# Mutations in a minibinder against the RNase III domain of rice Dicer homolog 1

The binder covered a mostly helical surface on the RNase III domain of endoribonuclease Dicer homolog 1 from Oryza sativa subsp. japonica. This surface combined aliphatic and aromatic side chains with scattered polar and charged groups. The 70-residue minibinder laid its third helix along the site, while its first helix met one edge.

Target sequence: FDTLKGVLGIEFQNKGLLVEAITHASRPSSGVSCYQRLEFVGDAVLDHLITRHLFFTYTDLPPGRLTDLRAAAVNNENFARVAVKHKLHVHLRHGSSALETQIREFVKDVQEELLKPGFNSFGLGDCKAPKVLGDIVESIAGAIFLDSG

Starting binder sequence: QTLDELVDELKEIVNSPDANSEEGREEAEEAQDKILEQAEKDGKDVKEVEINIFALLFRYRFLAYFLLFQ

The predicted pose of the binder on its target:
Amino acid sequence: FDTLKGVLGIEFQNKGLLVEAITHASRPSSGVSCYQRLEFVGDAVLDHLITRHLFFTYTDLPPGRLTDLRAAAVNNENFARVAVKHKLHVHLRHGSSALETQIREFVKDVQEELLKPGFNSFGLGDCKAPKVLGDIVESIAGAIFLDSG
Amino acid sequence: QTLDELVDELKEIVNSPDANSEEGREEAEEAQDKILEQAEKDGKDVKEVEINIFALLFRYRFLAYFLLFQ
Repeated sequence: FDTLKGVLGIEFQNKGLLVEAITHASRPSSGVSCYQRLEFVGDAVLDHLITRHLFFTYTDLPPGRLTDLRAAAVNNENFARVAVKHKLHVHLRHGSSALETQIREFVKDVQEELLKPGFNSFGLGDCKAPKVLGDIVESIAGAIFLDSG
Repeated sequence: QTLDELVDELKEIVNSPDANSEEGREEAEEAQDKILEQAEKDGKDVKEVEINIFALLFRYRFLAYFLLFQ
């Protein structure tokens, strides 16, 4: 958790929120909820933040183009690559060997994507992302939002 | 300069320690303009290239978006 706090640059007031945000439903724990409710909050939080960023940054773009840009950011494929880029996936708490395999394969595929030169490695790529990796980007955003009040 | 080379330059700029400085953001904007200009010359779909540039920038700048709530 200290490494994850370092990556995020945030000192949580309620550290339980951070633990919840990275806990998958496959990990039964009587004292810790899974990330699904935080993901629900985080979806709205990220959508709002990205919309606000686009509105104030791209003042000359029509709404249709802003919608296209938002869709490129707010999707599981892009969020999952954010998770791998910032190594959020290494902190995921789960109890599923099948999920571990899916994550390992995706991380390997993303690494191969990054080795391709230039334009072809640039977009979202062909690799199918495990849903959980996009989910924890949203759930961590939800946890940060609720902790900051 | 090829489209691939221009994209690699953008990747280097956004991955640098100075990426979020005023100078780094200006360099990234200049690199984006070169990519879009070259993509048009190469007959690529410029709107699709713009979308891909934004997705790349978002992935590298994600933490800055979170810090707005602190």

All structures and binding outcomes came from computational predictions of the complex, and none was measured. At each step, a script introduced mutations into the best binder so far, termed the reference, and the variant was compared with it.

Step 1. The mutation p.Arg59Lys, in helix 3, was computed to be unfavorable and was discarded. Arg59 had hydrogen-bonded to target Asn78 and the Phe122 backbone while lying against Asn78, Arg81 and Val82. Lysine kept only the Val82 contact. Since the charge was unchanged, the loss probably reflected the different reach and hydrogen-bonding geometry of its amine.

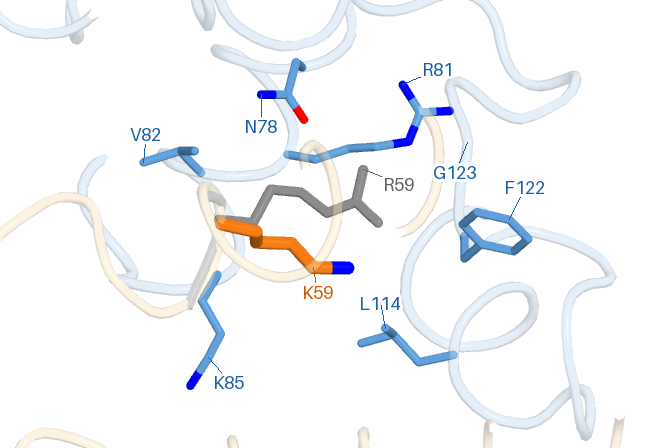
The p.Arg59Lys site, with the old side chain in gray, the new one in orange and target residues, including Asn78, Arg81, Val82 and Phe122, in blue. Each close-up shows one of several predicted models, with close polar atoms joined by dashes; a bond that most other predictions lack is treated as absent in the text.

Step 2. Together, p.Asp8Glu in helix 1 and p.Gln70Asp at the C terminus were predicted to be tolerated, leaving the reference unchanged. Glu8 preserved the hydrogen bond to the target Gly118 backbone, whereas Asp70 gave up the contact with target Ile10. Binder Lys11 and Tyr65 each lost a hydrogen bond, at no evident net cost.

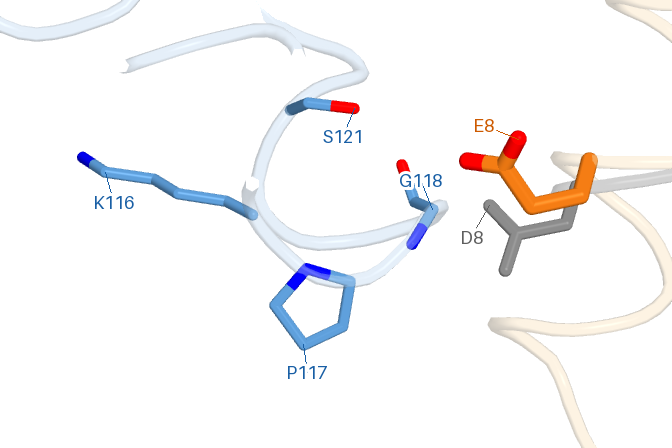
The p.Asp8Glu site beside target Pro117, Gly118 and Ser121.

Step 3. Combining p.Glu50Lys and p.Phe62Val in helix 3 gave a predicted loss. The variant could not be placed reliably on the target, so its contacts were unknown. In the reference, Glu50 formed a salt bridge with target Arg65, and Phe62 sat among target Leu46, Val82 and Val137. Charge repulsion, an underfilled hydrophobic site or both could have been responsible.

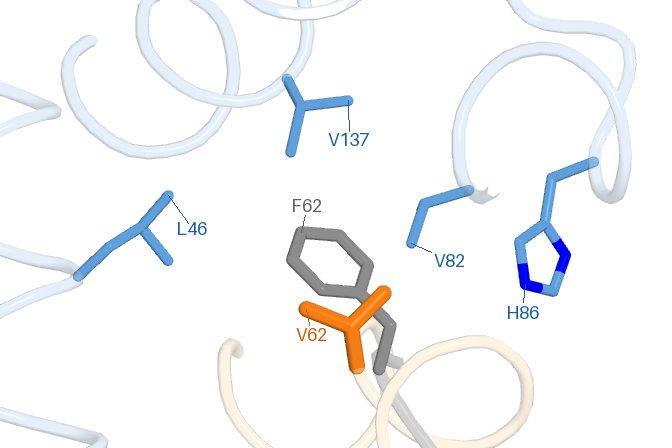
The p.Phe62Val site with target Leu46, Val82, His86 and Val137.

Step 4. The helix 3 mutation p.Val49Leu was computed to be neutral and was not retained. Valine touched target Phe119, and the longer leucine also reached Phe122. That ring already had several binder neighbors, which may explain why another added little.

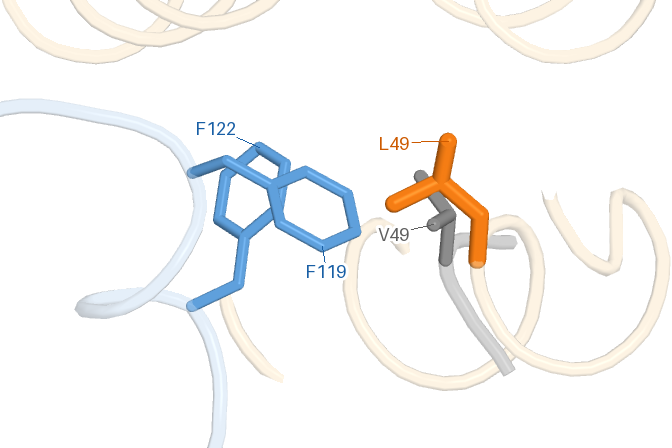
The p.Val49Leu site beside target Phe119 and Phe122.

Step 5. The pair p.Val7Ala and p.Arg59Gln produced no clear predicted change and was set aside. In helix 1, Ala7 kept valine's contacts with target Gly118, Phe119 and Phe122. Unlike lysine, Gln59 preserved the hydrogen bond to target Asn78 and the packing around it, and it bonded to the backbone of Gly123 in place of Phe122. This suggested that hydrogen bonding and fit mattered more here than positive charge.

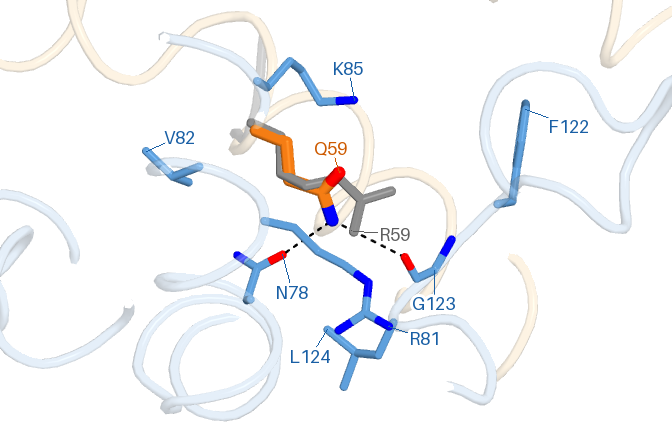
The p.Arg59Gln site with target Asn78, Arg81, Val82 and Gly123.

Step 6. In helix 3, p.Phe54Met was predicted to be tolerated, without displacing the reference. Methionine retained target Leu54, Leu69 and Ala73 but lost the ring's contacts with His53 and Tyr58. A new hydrogen bond from the binder Ala55 backbone to target Asn78 may have compensated.

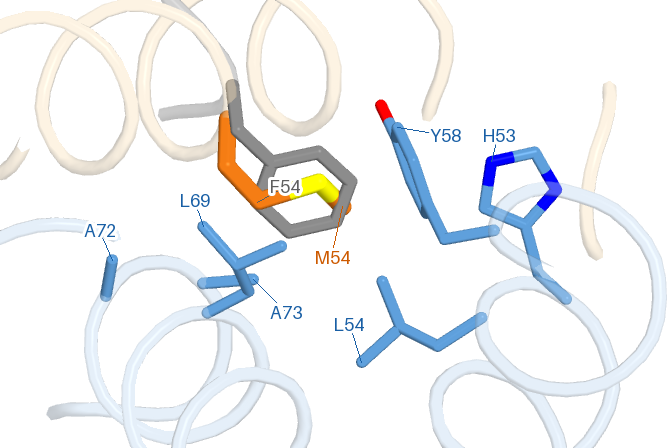
The p.Phe54Met site among target His53, Leu54, Tyr58, Leu69 and Ala73.

Step 7. The helix 3 mutations p.Leu63Phe and p.Phe69Leu were computed to be neutral together and were not kept. Phe63 still met target Leu8 and His86, exchanging Val7 for Leu88. Leu69 only grazed target Leu49, where phenylalanine had engaged Val45, Leu49 and Phe145. The separate effects could not be resolved.

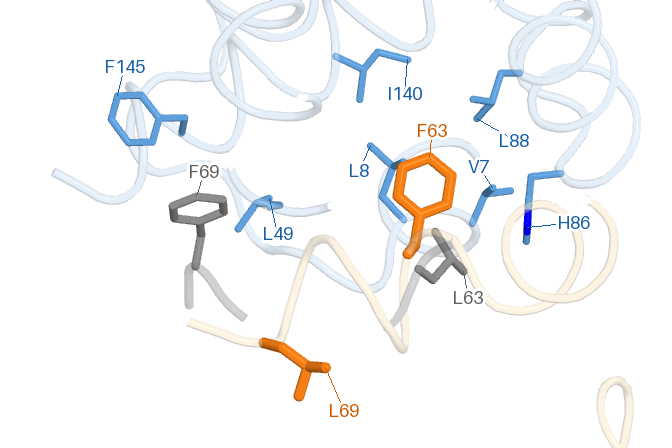
The p.Leu63Phe and p.Phe69Leu sites with target Leu8, Leu49, His86, Leu88 and Phe145.

Step 8. Introducing p.Asp4Arg in helix 1 with p.Phe62Arg was predicted to be damaging. No dependable binding arrangement emerged. Asp4 had touched target Gly118 and hydrogen-bonded to the Phe119 backbone, while Phe62 had occupied a nonpolar site where a charge would be costly to bury. The parallel with step 3 pointed to Phe62, although neither step changed it alone.

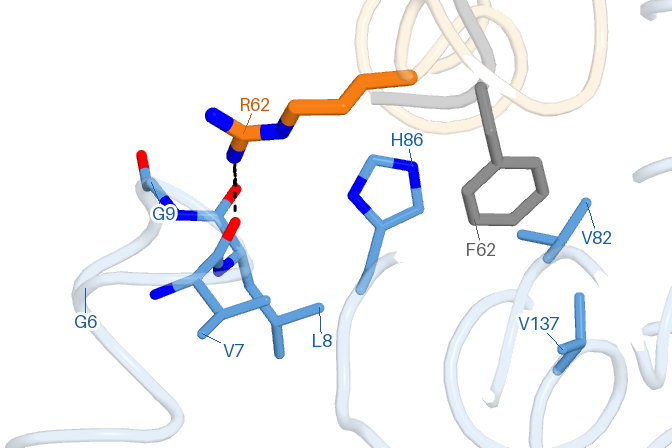
The p.Phe62Arg site with target Leu8, Val82, His86 and Val137.

Step 9. With p.Asn15Gln in helix 1 and p.Phe66Leu in helix 3, predicted binding was essentially unchanged, and the reference stood. Gln15 lost the hydrogen bond to target Lys85. Leu66 stayed against target Ala141 and Ile144 but no longer reached Leu46. New packing by binder Tyr65 and Leu67 may have offset these losses.

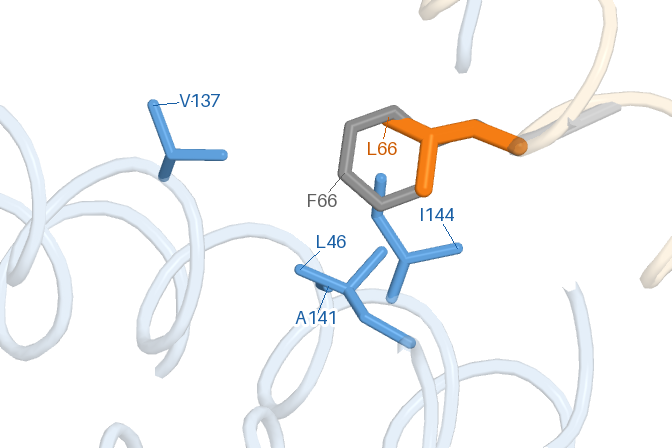
The p.Phe66Leu site with target Leu46, Ala141 and Ile144.

Step 10. The helix 3 combination of p.Phe58Arg and p.Phe69Lys was computed to be unfavorable. Phe58 had nestled among target Ile50, Ala73, Phe79 and Val82; arginine kept only Ala73 and added a hydrogen bond to His53. Binder Lys69 made no persistent contact. Both mutations put charges at hydrophobic sites, and one new polar bond apparently could not replace the lost packing.

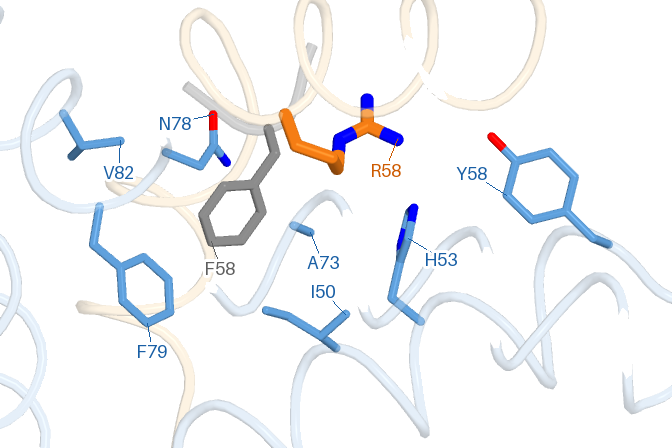
The p.Phe58Arg site among target Ile50, His53, Ala73, Phe79 and Val82.

Step 11. Pairing p.Lys11Asp in helix 1 with p.Tyr65Trp in helix 3 resulted in a predicted loss. Asp11 lacked lysine's hydrogen bonds to target Ser121 and the Gly118 backbone. Trp65 spread over target Leu49, Ile50 and His53 but lost tyrosine's hydrogen bond to His53. Broader packing did not rescue the pair, and either mutation could have caused the decline.

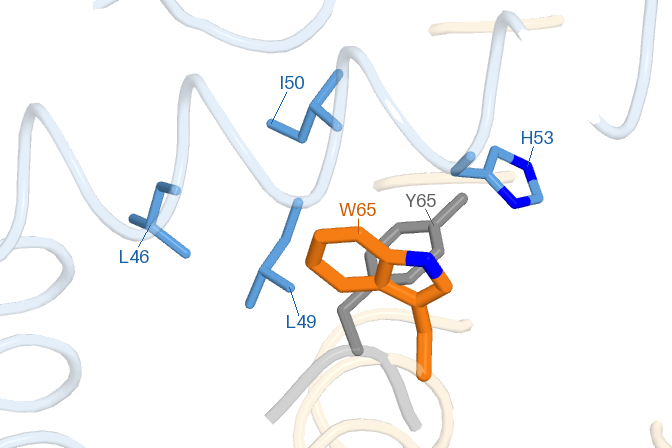
The p.Tyr65Trp site beside target Leu49, Ile50 and His53.

Step 12. The helix 3 mutation p.Ile51Glu was computed to be favorable and entered the reference. Isoleucine had rested against target Asp68 and Leu69. Glutamate kept both contacts, reached Ala72 and formed a salt bridge with Arg65, an attraction that probably outweighed repulsion from Asp68. Elsewhere, the binder Ala55 backbone gained a hydrogen bond to target Asn78, while binder Tyr65 lost its bond to target His53.

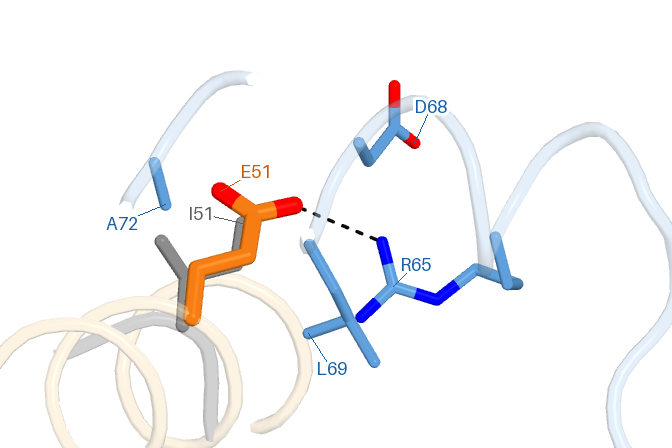
The p.Ile51Glu site with target Arg65, Asp68, Leu69 and Ala72.

Step 13. Adding p.Val49Phe and p.Phe54Leu was predicted to be damaging, and both were dropped. Despite its size, Phe49 touched only target Phe119, whereas valine in this reference also met Phe122. Binder Leu54 lost the ring's contacts with target Ile50, His53 and Tyr58. Methionine had been tolerated with the same remaining partners in step 6, so reduced packing at position 54 was not a sufficient explanation.

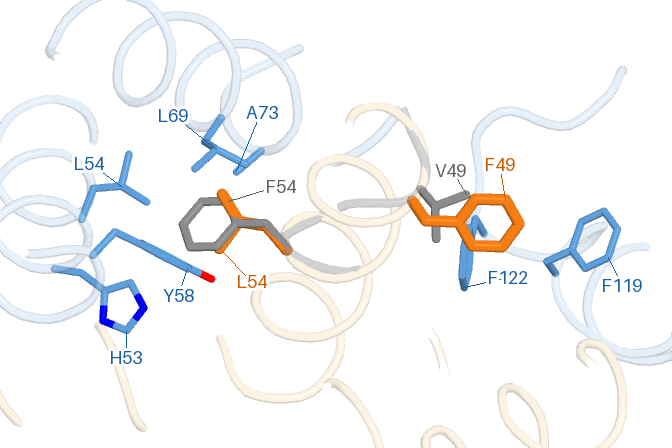
The p.Phe54Leu and p.Val49Phe sites with target His53, Tyr58, Leu69, Phe119 and Phe122.

Step 14. The reversion p.Glu51Ile, together with p.Phe69Leu, brought a predicted loss. Ile51 gave up the salt bridge to target Arg65 and touched only target Leu69. Binder Leu69 kept target Leu49, traded Phe145 for Val45, Ala141 and Ile144, and bonded through its backbone to Ser148. Given step 12, removal of the glutamate was the likelier cause.

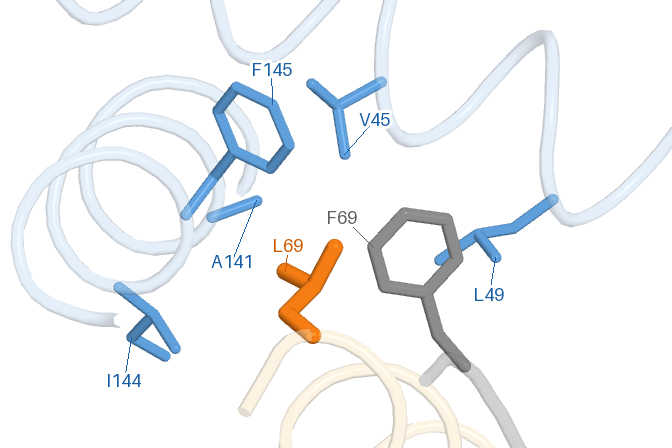
The p.Phe69Leu site with target Val45, Leu49, Ile144 and Phe145, with the old binder superimposed on the new pose.

Step 15. The mutations p.Glu51Thr and p.Tyr60Ile were jointly computed to be unfavorable. Thr51 replaced the salt bridge to target Arg65 with a hydrogen bond and no longer touched Asp68 or Ala72. Farther along helix 3, Ile60 met target Lys85 as tyrosine had. The result was consistent with a preference for negative charge at position 51, although Ile60 may have contributed.

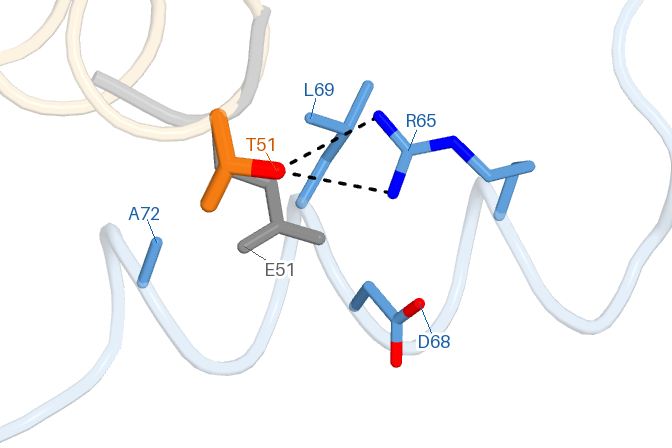
The p.Glu51Thr site with target Arg65, Asp68, Leu69 and Ala72.

Step 16. Together, p.Glu50Phe and p.Phe66Ile were predicted to be tolerated but were not adopted. Phe50 exchanged the salt bridge with target Arg65 for packing against Tyr58 and Leu69, perhaps affordable because binder Glu51 still paired with that arginine. Ile66 retained target Ala141 and Ile144 while losing Leu46 and Leu49.

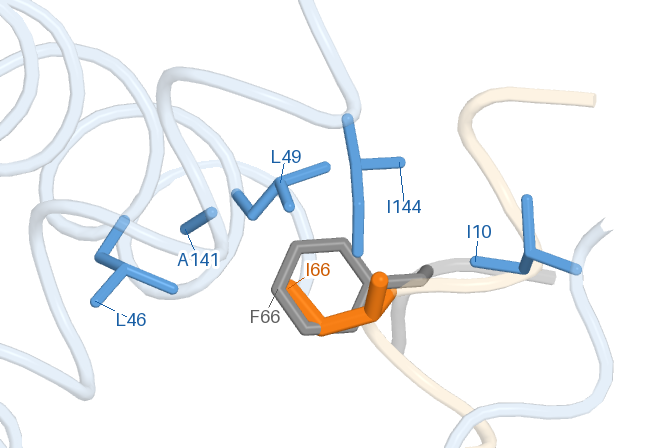
The p.Phe66Ile site with target Leu46, Leu49, Ala141 and Ile144.

Step 17. On its own, p.Lys11Met was computed to be neutral, and the reference stayed as it was. Methionine lost the hydrogen bonds to target Gly118 and Ser121 and found no lasting partner. These bonds therefore seemed dispensable, suggesting that the loss in step 11 owed more to the negative charge or the tryptophan introduced there.

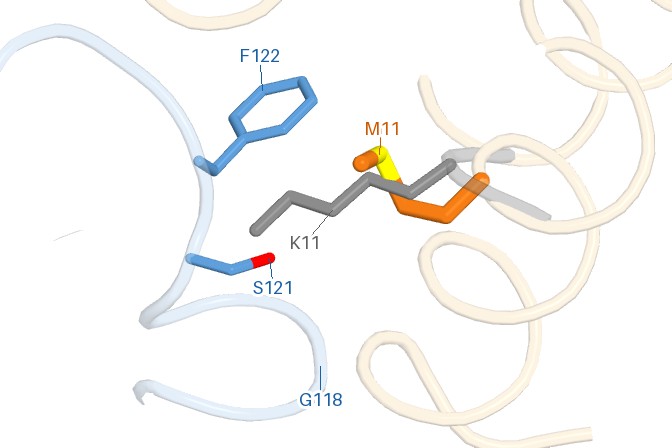
The p.Lys11Met site near target Gly118, Ser121 and Phe122.

Step 18. Combining p.Lys47Asp and p.Phe69Leu, toward opposite ends of helix 3, gave a predicted gain, and both were carried forward. Asp47 kept lysine's packing and backbone hydrogen bond with target Arg65 and added a salt bridge. Binder Leu69 retained target Leu49 and Phe145, gained Val45, Ala141 and Ile144, and bonded through its backbone to Ser148. Charge complementarity and a closer hydrophobic fit were both plausible contributors, but neither mutation was tested alone.

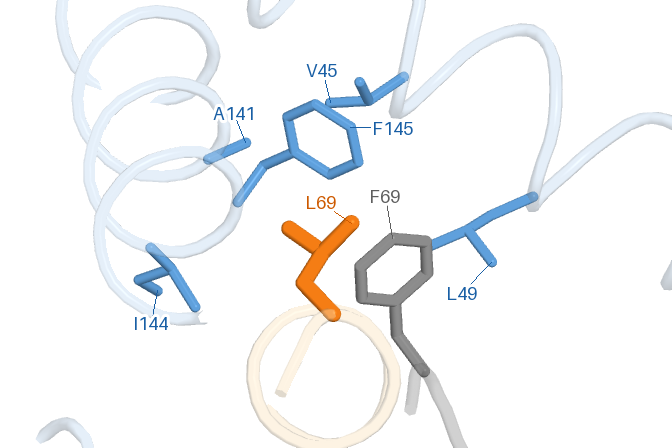
The p.Phe69Leu site with target Val45, Leu49, Ala141 and Ile144, with the old binder overlaid on the new pose.

Step 19. The pair p.Glu29Gln, in helix 2, and p.Phe66Ile was predicted to be advantageous and joined the reference. Neither residue at position 29 engaged the target consistently. Ile66 touched only target Ile144, where phenylalanine had also met Leu8, Ile140 and Ala141, while binder Tyr65 regained its hydrogen bond to target His53. The contacts did not clearly explain the gain, particularly as Ile66 and that bond had both appeared in the neutral step 16.

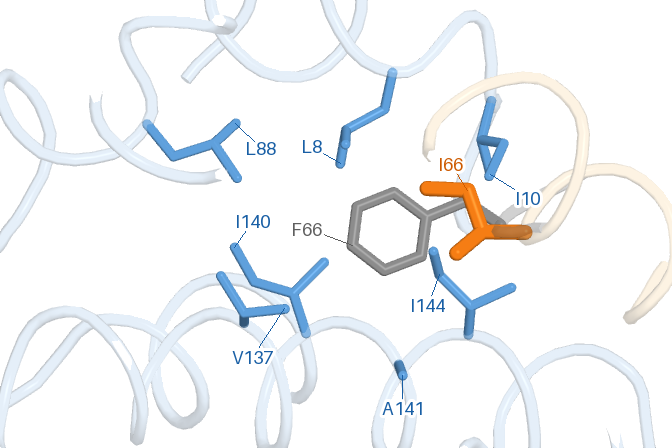
The p.Phe66Ile site with target Leu8, Ile140, Ala141 and Ile144.

The best design overall was that of step 19, carrying p.Glu29Gln, p.Lys47Asp, p.Ile51Glu, p.Phe66Ile and p.Phe69Leu. It showed a large predicted gain over the starting binder, and its interface was modelled with confidence.

Final binder sequence: QTLDELVDELKEIVNSPDANSEEGREEAQEAQDKILEQAEKDGKDVDEVEENIFALLFRYRFLAYILLLQ

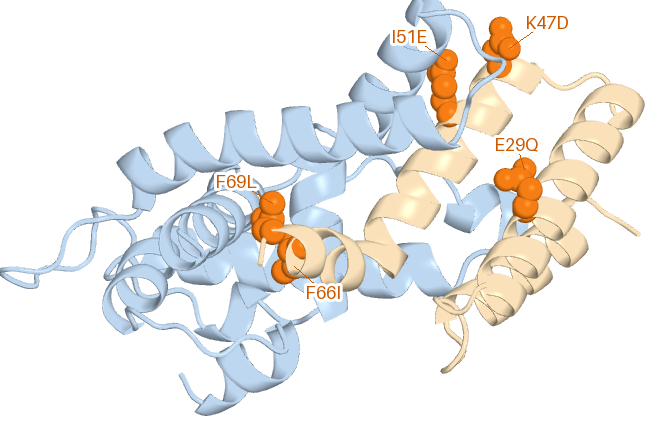
The whole final complex, with the target in pale blue, the binder in pale orange and side chains that differ from the start as orange spheres.

Overall, the predictions favored a third helix with an acidic beginning and a long hydrophobic face. Binder Asp47, Glu50 and Glu51 all formed salt bridges with target Arg65. The evidence was strongest for Glu51, whereas position 50 also accepted phenylalanine in a paired change. Binder Phe54, Phe58 and Phe62 supplied the central nonpolar packing, with methionine tolerated at 54. Position 59 suited a side chain able to hydrogen-bond to target Asn78 and the target backbone, as arginine and glutamine did.

Near the binder's C terminus, the predictions favored hydrophobic residues at 66 and 69, although isoleucine and leucine accompanied gains only in particular combinations. Binder Leu3, Val7, Val49, Ile53 and Leu56 provided aliphatic cover for target Phe119 and Phe122, while the hydrogen bonds of binder Lys11 and Asn15 appeared expendable. The changes to avoid, as predicted largely from paired mutations, were removal of the acid at 51, lysine at 59, positive charge at 50, 58, 62 or 69, and a small side chain at 62.